# Reading a minibinder interface side chain by side chain

The target is 2-oxo-4-hydroxy-4-carboxy-5-ureidoimidazoline decarboxylase from Rhodobacterales.

Target sequence: MTTVSALEKLNKADAAEAAQILLPMIERAPLVAKRVAALRPFASAHMLAQAVQDQIYALTTEAKLDLFRAHPELAPSAPLEMTEASQVEQGRLGLVEPDAALRQRFYDLNTTYQARFGFPFILALHRMPDVQEVLTTFEARLKQPPEAEIAQACAEIASVSAARIAKAFGTGDPA

Starting minibinder: MIREELKERIKELKEILAKKSGKDARELKLAIEFVQEFADDEDTTEKSAESVLKLIEEVKKEFGQ

The two are predicted to dock like this:
């Protein structure tokens, strides 16, 4: 498998072009994309994904909260306002047009979560086998202290980015 | 100077943003944040500034009249 050409393209690009290549890898995070681009060249997709994680964790608390608030909630009322990638991810789990009972359940959970933490619930959906696991995870996360939840949200965003990077730049390294 | 041109083109994007709402406003705001990072960075090379100017023109075409 020869995915080295995508990584070589990133590594040889100027800073603005490299950052543009990374924008879709990192959901709604132009600052992170710019900072990661500045760290090129990357030896592998794995090292690129690690750099993304490091830059997300290095954000100030204020910048982390801004990043979280840019993300859509699960089962949103206006699903077409999400990015196409987010619509695909939630669509696999039936969260774009859920039935009325499921919609109400997510509405209650999202409302409670937002009231407690001040940002939407963020979960790496690619690892979720079904909606029931999402609900179980959501309920457990509601009980976490705020600082732990901020760290968890960062980890979830980094996990989504790592999966996208593996797909776009993959070298045979599993996620 | 290319950095002054960047500042002027970004001002034009902000004027377009003022007329947008919903998804279009959110997407345009992110594009503006991206180009602003390069305009504010004194280490931005001339080649990167040219790339950003091209991106601004594409964004104006997408969100403008």
């Amino acid at each position: 498998m020869t995915t080295v050409s995508a990584l070589e393209k990133l590594n040889k690009a100027d800073a603005a072009e490299a950052a543009q290549i990374l924008l879709p890898m990192i959901e709604r995070a132009p600052l992170v994309a710019k900072r990661v681009a500045a760290l090129r060249p990357f030896a592998s997709a794995h090292m690129l994904a690690q750099a993304v994680q490091d830059q997300i964790y290095a954000l100030t608390t204020e910048a982390k909260l801004d990043l979280f608030r840019a993300h859509p909630e699960l089962a949103p009322s206006a699903p077409l306002e999400m990015t196409e990638a987010s619509q695909v991810e939630q669509g696999r789990l039936g969260l774009v047009e859920p039935d009325a009972a499921l919609r109400q359940r997510f509405y209650d959970l999202n409302t409670t979560y937002q009231a407690r933490f001040g940002f939407p619930f963020i979960l790496a959906l690619h690892r979720m086998p079904d909606v029931q696991e999402v609900l179980t995870t959501f309920e457990a996360r509601l009980k976490q202290p705020p600082e732990a939840e901020i760290a968890q949200a960062c980890a979830e965003i980094a996990s989504v980015s790592a999966a996208r990077i593996a797909k776009a730049f993959g070298t045979g390294d599993p996620a | 100077m290319i950095r002054e041109e960047l500042k002027e083109r970004i001002k034009e994007l902000k004027e377009i943003l003022a007329k947008k709402s919903g998804k279009d406003a959110r997407e345009l705001k992110l594009a503006i944040e991206f180009v602003q990072e390069f305009a504010d960075d004194e280490d931005t090379t001339e080649k990167s500034a040219e790339s950003v100017l091209k991106l601004i023109e594409e964004v104006k075409k997408e969100f403008g009249q």

Every structure and binding outcome below is a computer prediction; none has been measured in the lab.

## The loop before helix 2, and position 34

The first step joins two mutations, p.Gly22Tyr/p.Phe34Ile. Gly22 sits in the loop before the binder's helix 2 and has no steady contact with the target. Phe34, on helix 2, packs against the target's Ala19, Gln20, Leu23 and Pro30. The double mutant is much less likely to bind, by the model, so the starting design remains the parent. Tyr22 hydrogen-bonds to the backbone of the target's Leu80, but the pose shifts, and the binder's Glu27 loses its salt bridge with the target's Arg28. Ile34 keeps Ala19, Leu23 and Pro30 but not Gln20. Losing the broad aromatic ring may hurt, though the pair can't be separated here.

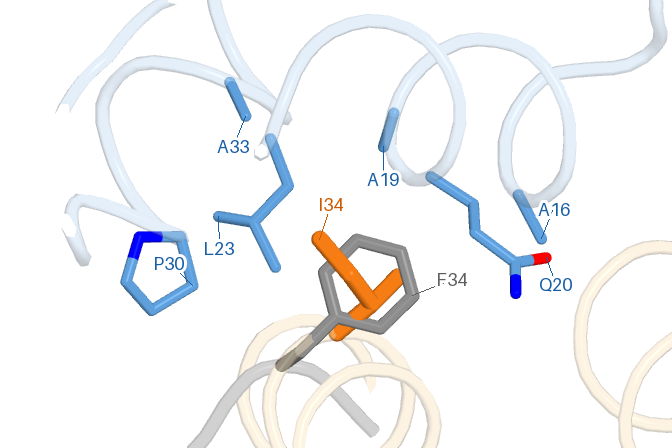
The p.Phe34Ile mutation, with the old side chain in gray, the new one in orange, and target residues including Ala19, Gln20, Leu23 and Pro30 in blue. These views use one predicted model apiece and draw its polar contacts as dashes; only those that persist from model to model count as bonds in the text.

Next comes p.Gly22Ala alone, at the same loop position with no steady contact to lose. The predicted effect is strongly negative, and the parent is unchanged. The modelled pose is too uncertain for Ala22's contacts to be read, so they offer no explanation.

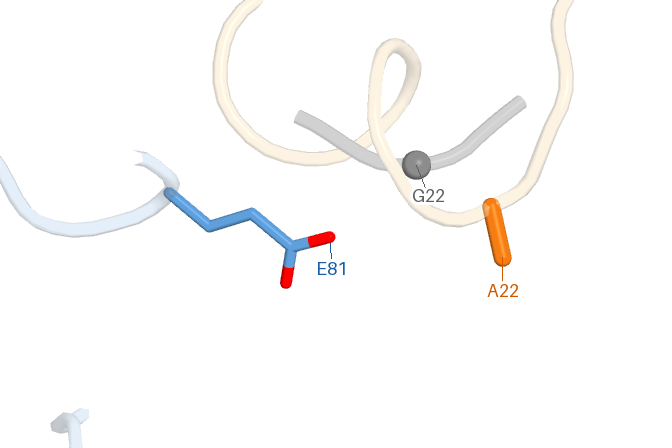
The p.Gly22Ala mutation, with the target's Glu81 nearby.

## Helix 3: positions 55 and 51

The mutation p.Leu55Met falls on the binder's helix 3, where Leu55 rests against the target's Gln20. This change is predicted to be beneficial, and the Met55 design becomes the new parent. Met55 still packs on Gln20 and now reaches Ala16 as well. A long, flexible, nonpolar side chain probably covers a little more of this surface.

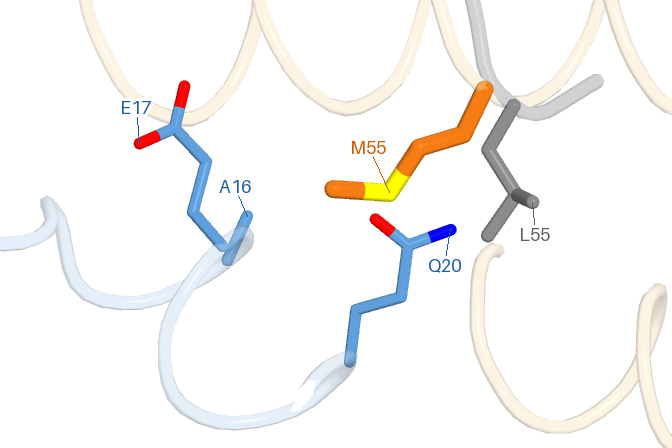
The p.Leu55Met mutation beside the target's Ala16, Glu17 and Gln20.

One helical turn earlier, p.Ser51Glu replaces a small side chain that hydrogen-bonds to the target's Asp14. The mutant is predicted to bind far more weakly, and the parent stays. Glu51 makes only slight contact with Asp14 and Ala16, and the neighboring Ser48 loses its hydrogen bond to the backbone of Ala15. The likely problem is charge: Glu brings a second negative group toward Asp14.

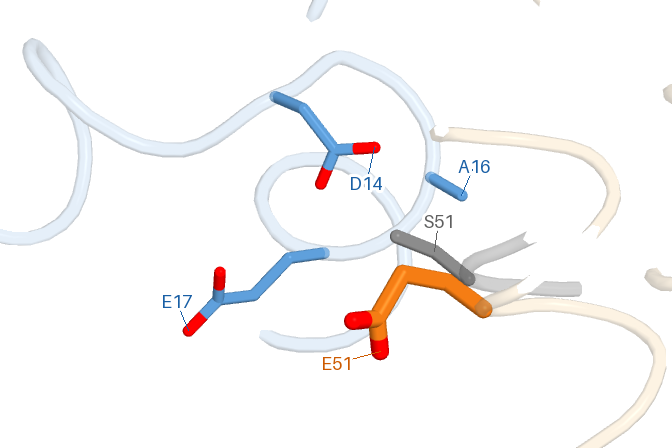
The p.Ser51Glu mutation near the target's Asp14, Ala16 and Glu17.

## Helix 2: positions 34 and 30

Position 34 returns with p.Phe34Pro, again replacing the ring that lies against Ala19, Gln20, Leu23 and Pro30. By the model, the mutant is much less likely to bind, and it is not carried forward. The pose shifts: Pro34 now meets the target's Pro30, Leu31 and Lys34, while the binder's Asp41 loses its salt bridge with that Lys34. Proline fits poorly within a helix and is smaller than Phe, so both the fold and the contact may suffer.

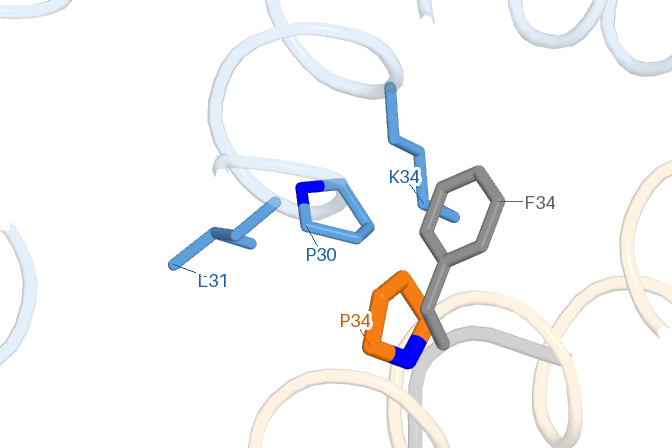
The p.Phe34Pro mutation with the target's Pro30, Leu31 and Lys34, the old binder laid onto the new pose.

A paired step follows, p.Leu30Ile/p.Phe34Met. Leu30 packs on the target's Arg28 and Pro30, one turn before Phe34. The pair is predicted to bind much worse, leaving the parent in place. Ile30 adds contact with Leu23, and Met34 keeps everything but Gln20. Yet the pose shifts, and on helix 3 Ser48 loses its hydrogen bonds to the backbone of Ala15 and Ala16. Met34, like Ile34 earlier, lacks an aromatic ring, which may matter, but the share of each mutation is unknown.

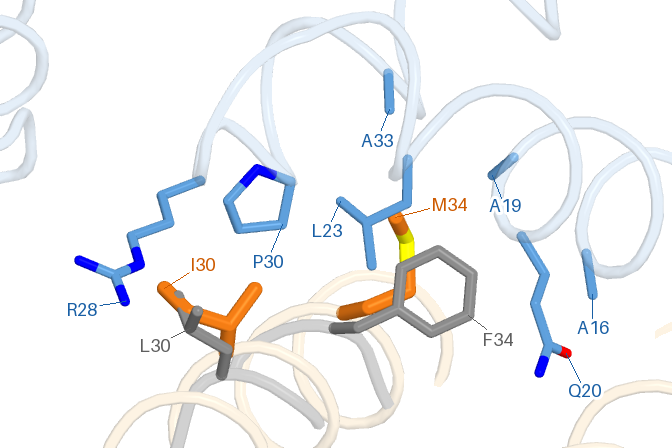
The p.Leu30Ile/p.Phe34Met mutations among target residues including Ala19, Leu23, Arg28 and Pro30.

## The loop again, and position 48

Now p.Gly22Lys tests a long, charged side chain in the loop, where Gly22 comes only marginally near the target's Glu81. It is predicted to be neutral, and the parent is kept. Lys22 finds no steady partner. Since the much smaller Ala22 is predicted to do great harm, size alone cannot explain this position, and the contacts don't settle it.

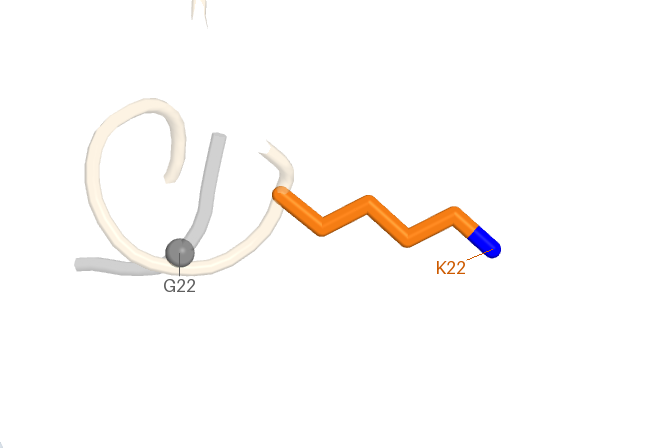
The p.Gly22Lys mutation, the old binder laid onto the new pose, with no target residue close by.

On helix 3, p.Ser48Ala removes a hydroxyl that hydrogen-bonds to the target's Asp14 and to the backbone of Ala15 and Ala16. The mutant is less likely to bind, by the model, and is set aside. Ala48 only brushes Asp14 and Ala16. It cannot form side-chain hydrogen bonds, which probably accounts for the loss.

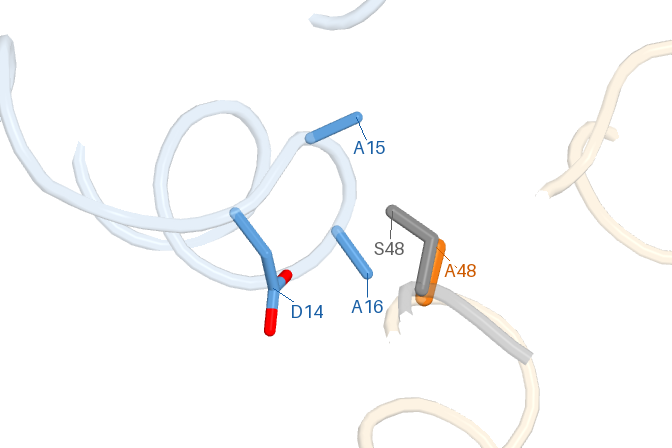
The p.Ser48Ala mutation beside the target's Asp14, Ala15 and Ala16.

## Position 26, between Arg28 and Glu81

Arg26 on helix 2 has mixed surroundings: it forms a salt bridge with the target's Glu81 but also lies near the like-charged Arg28. The mutation p.Arg26Glu reverses its charge. The predicted effect is strongly negative, so Arg26 stays in the parent. Glu26 has no steady contact, even with the oppositely charged Arg28. Its likely fault is placing negative charge near Glu81.

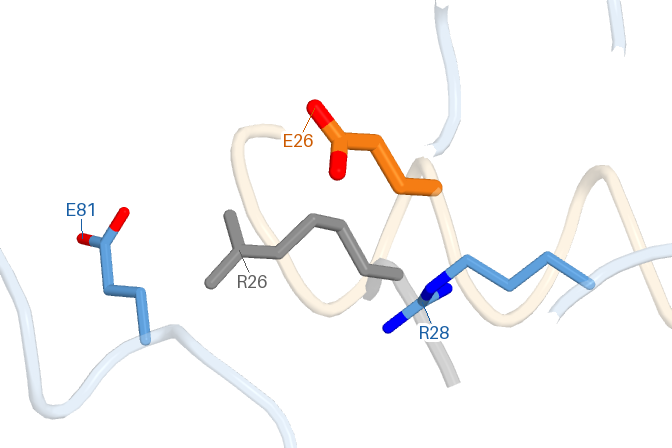
The p.Arg26Glu mutation between the target's Arg28 and Glu81.

The same position changes again in p.Arg26Gln/p.Met55Ser, which also replaces the Met55 that packs on Ala16 and Gln20. Together they are predicted to be highly deleterious, and neither is kept. Gln26 hardly meets Arg28. Ser55 gains a hydrogen bond to Gln20 but no longer packs on Ala16, and Ser51 loses its bond to Asp14. The shorter, polar Ser55 plausibly covers less surface, though the blame can't be divided.

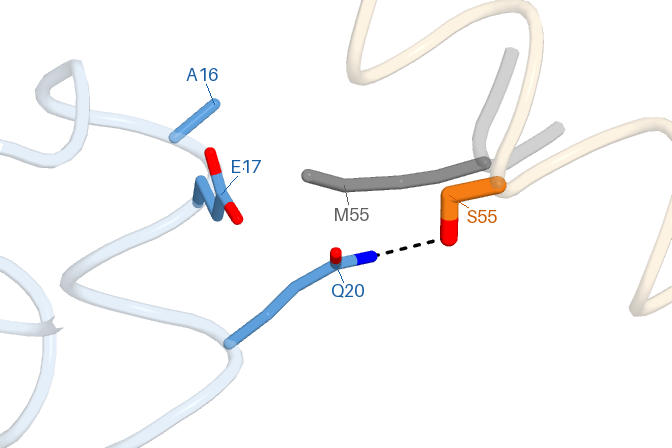
The p.Met55Ser mutation beside the target's Ala16, Glu17 and Gln20.

## The end of helix 2: positions 37 and 38, with 30

The next pair is p.Glu37Thr/p.Phe38Tyr. Glu37 packs on the target's Lys34, while Phe38 lies against Ala15, Ala16, Ala19 and Lys34. The double mutant is predicted to bind far more weakly, and the parent holds. With no reliable pose, the new contacts can't be read. One possibility is that Tyr38 brings a polar hydroxyl to a mostly alanine surface.

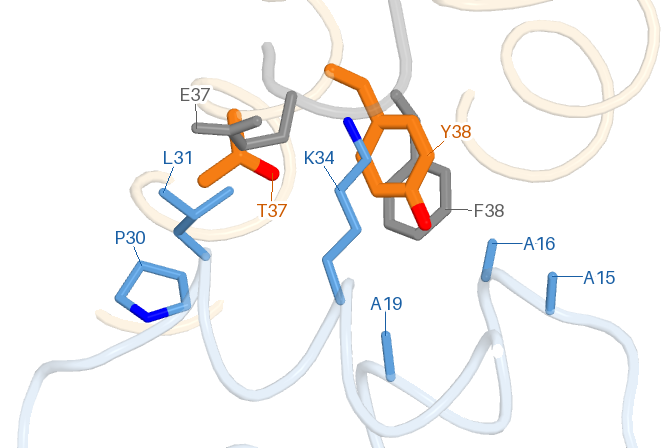
The p.Glu37Thr/p.Phe38Tyr mutations among target residues including Ala15, Ala16, Ala19 and Lys34.

Another pair, p.Leu30Tyr/p.Glu37Leu, changes Leu30, which packs on Arg28 and Pro30, and Glu37, which packs on Lys34. This design is far more likely to bind, by the model, and becomes the parent. Tyr30 keeps both of the old contacts; Leu37 keeps Lys34 and adds Pro30 and Leu31. Larger aromatic and nonpolar surfaces probably suit this patch, but the step doesn't show which mutation matters more.

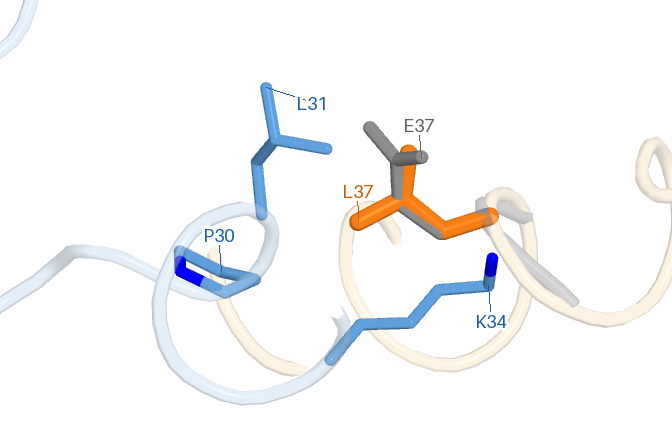
The p.Glu37Leu mutation with the target's Pro30, Leu31 and Lys34.

## Helix 3 at 52, helix 2 at 26

Val52 on helix 3 lies at the edge of contact with the target's Ala16, and p.Val52Gln makes it longer and polar. The result is predicted to bind much worse, so Val52 remains. Gln52 does pack on Ala16, but Ser48 loses its bond to the backbone of Ala15, Ser51 loses Asp14, and Asp41 no longer packs on Lys34. A bulkier polar group may disturb these neighbors.

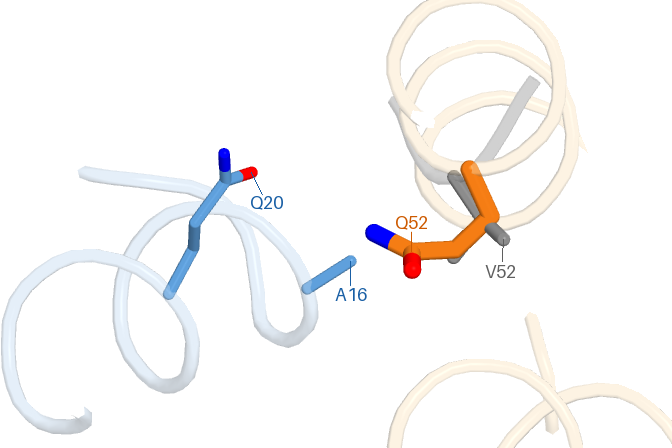
The p.Val52Gln mutation near the target's Ala16 and Gln20.

Position 26 comes up once more with p.Arg26Ile. In the current parent, Arg26 packs on the target's Arg28 despite their like charges, and its salt bridge with Glu81 is no longer seen. The mutation is predicted to be beneficial, and Ile26 enters the parent. Ile26 packs on Glu81, although Glu27 loses its salt bridge with Arg28. Removing a positive charge from beside Arg28, without adding a negative one near Glu81, is a plausible reason.

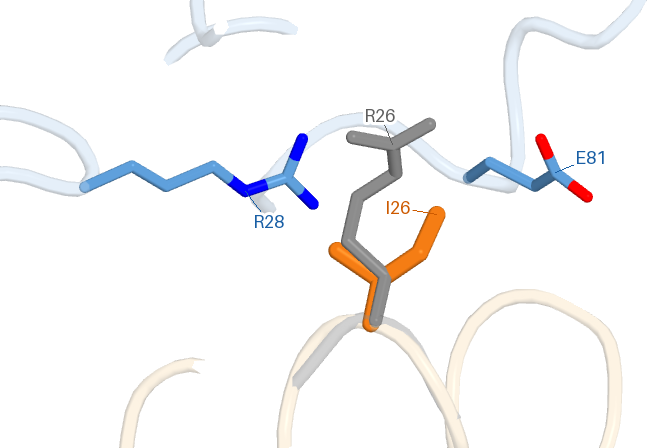
The p.Arg26Ile mutation between the target's Arg28 and Glu81.

## Position 37 and the outer positions

With p.Leu37Asn, the side chain touching Pro30, Leu31 and Lys34 becomes shorter and polar. The model sees little difference in binding, and Leu37 is retained. Asn37 packs only on Lys34, so the extra nonpolar contacts seem to count for little here.

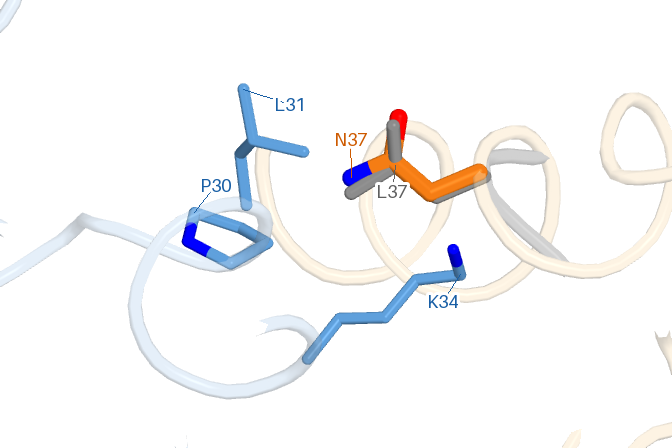
The p.Leu37Asn mutation with the target's Pro30, Leu31 and Lys34.

On helix 1, p.Glu15Lys reverses the charge of a residue with no steady target contact. It is predicted to be neutral, and the parent doesn't change. Lys15 makes no steady contact either, which fits a position away from the interface.

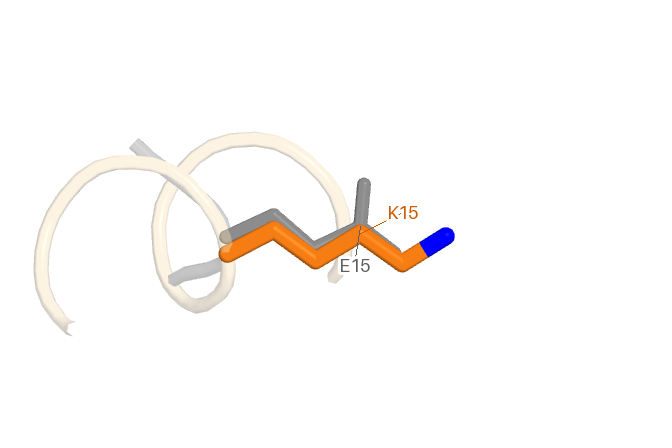
The p.Glu15Lys mutation, with no target residue close by.

Finally, p.Glu27Asp/p.Glu58Gln alters Glu27 on helix 2, which has no steady contact in this parent, and Glu58 on helix 3, which only grazes the target's Gln20. Predicted binding is about the same, and neither mutation is adopted. Asp27 forms a salt bridge with Arg28, but Lys23 loses its hydrogen bond to the backbone of Met82; these changes may offset each other.

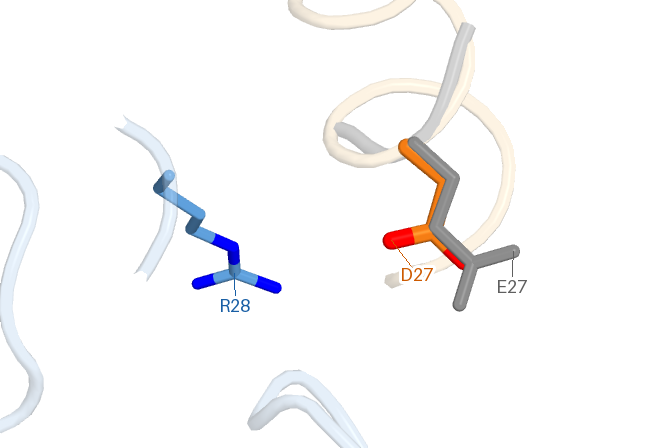
The p.Glu27Asp mutation beside the target's Arg28.

## The final design

The best design carries p.Arg26Ile, p.Leu30Tyr, p.Glu37Leu and p.Leu55Met, and is predicted to bind far better than the starting one.

Final minibinder: MIREELKERIKELKEILAKKSGKDAIELKYAIEFVQLFADDEDTTEKSAESVLKMIEEVKKEFGQ

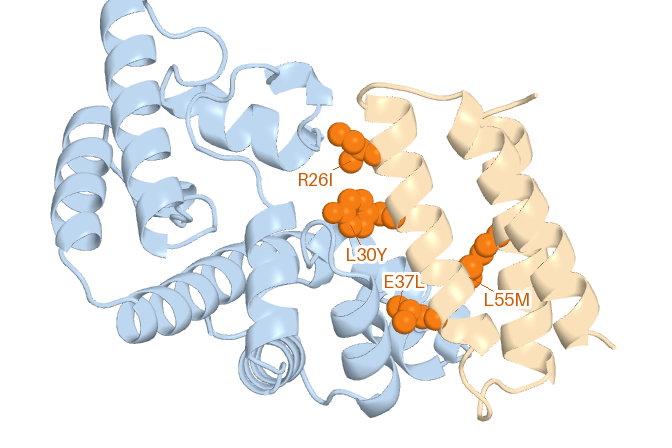
The whole final complex, target in pale blue and binder in pale orange, with the side chains that differ from the start as orange spheres.

## What this target wants from a binder

The predictions favor a nonpolar, partly aromatic face on helix 2. Phe34 is its clearest anchor, against Ala19, Gln20, Leu23 and Pro30: Pro fails there alone, and Ile and Met fail in pairs. Phe38 covers the alanines and Lys34, though its only test was paired. Tyr30 over Arg28 and Pro30 belongs to the strongest predicted gain, shared with Leu37. Because Asn37 does about as well as Leu37, position 37 looks tolerant. At position 26, nonpolar Ile is favored over Arg, and Glu should be avoided.

Helix 3 calls for small hydroxyl side chains near Asp14: Ser48 and Ser51, with no added negative charge at 51. Position 55 favors a long nonpolar side chain such as Met, and Val52 is better left alone than swapped for Gln. In the loop, Gly22 is the cautious choice, since Lys is tolerated but Ala is not, for reasons the contacts don't reveal.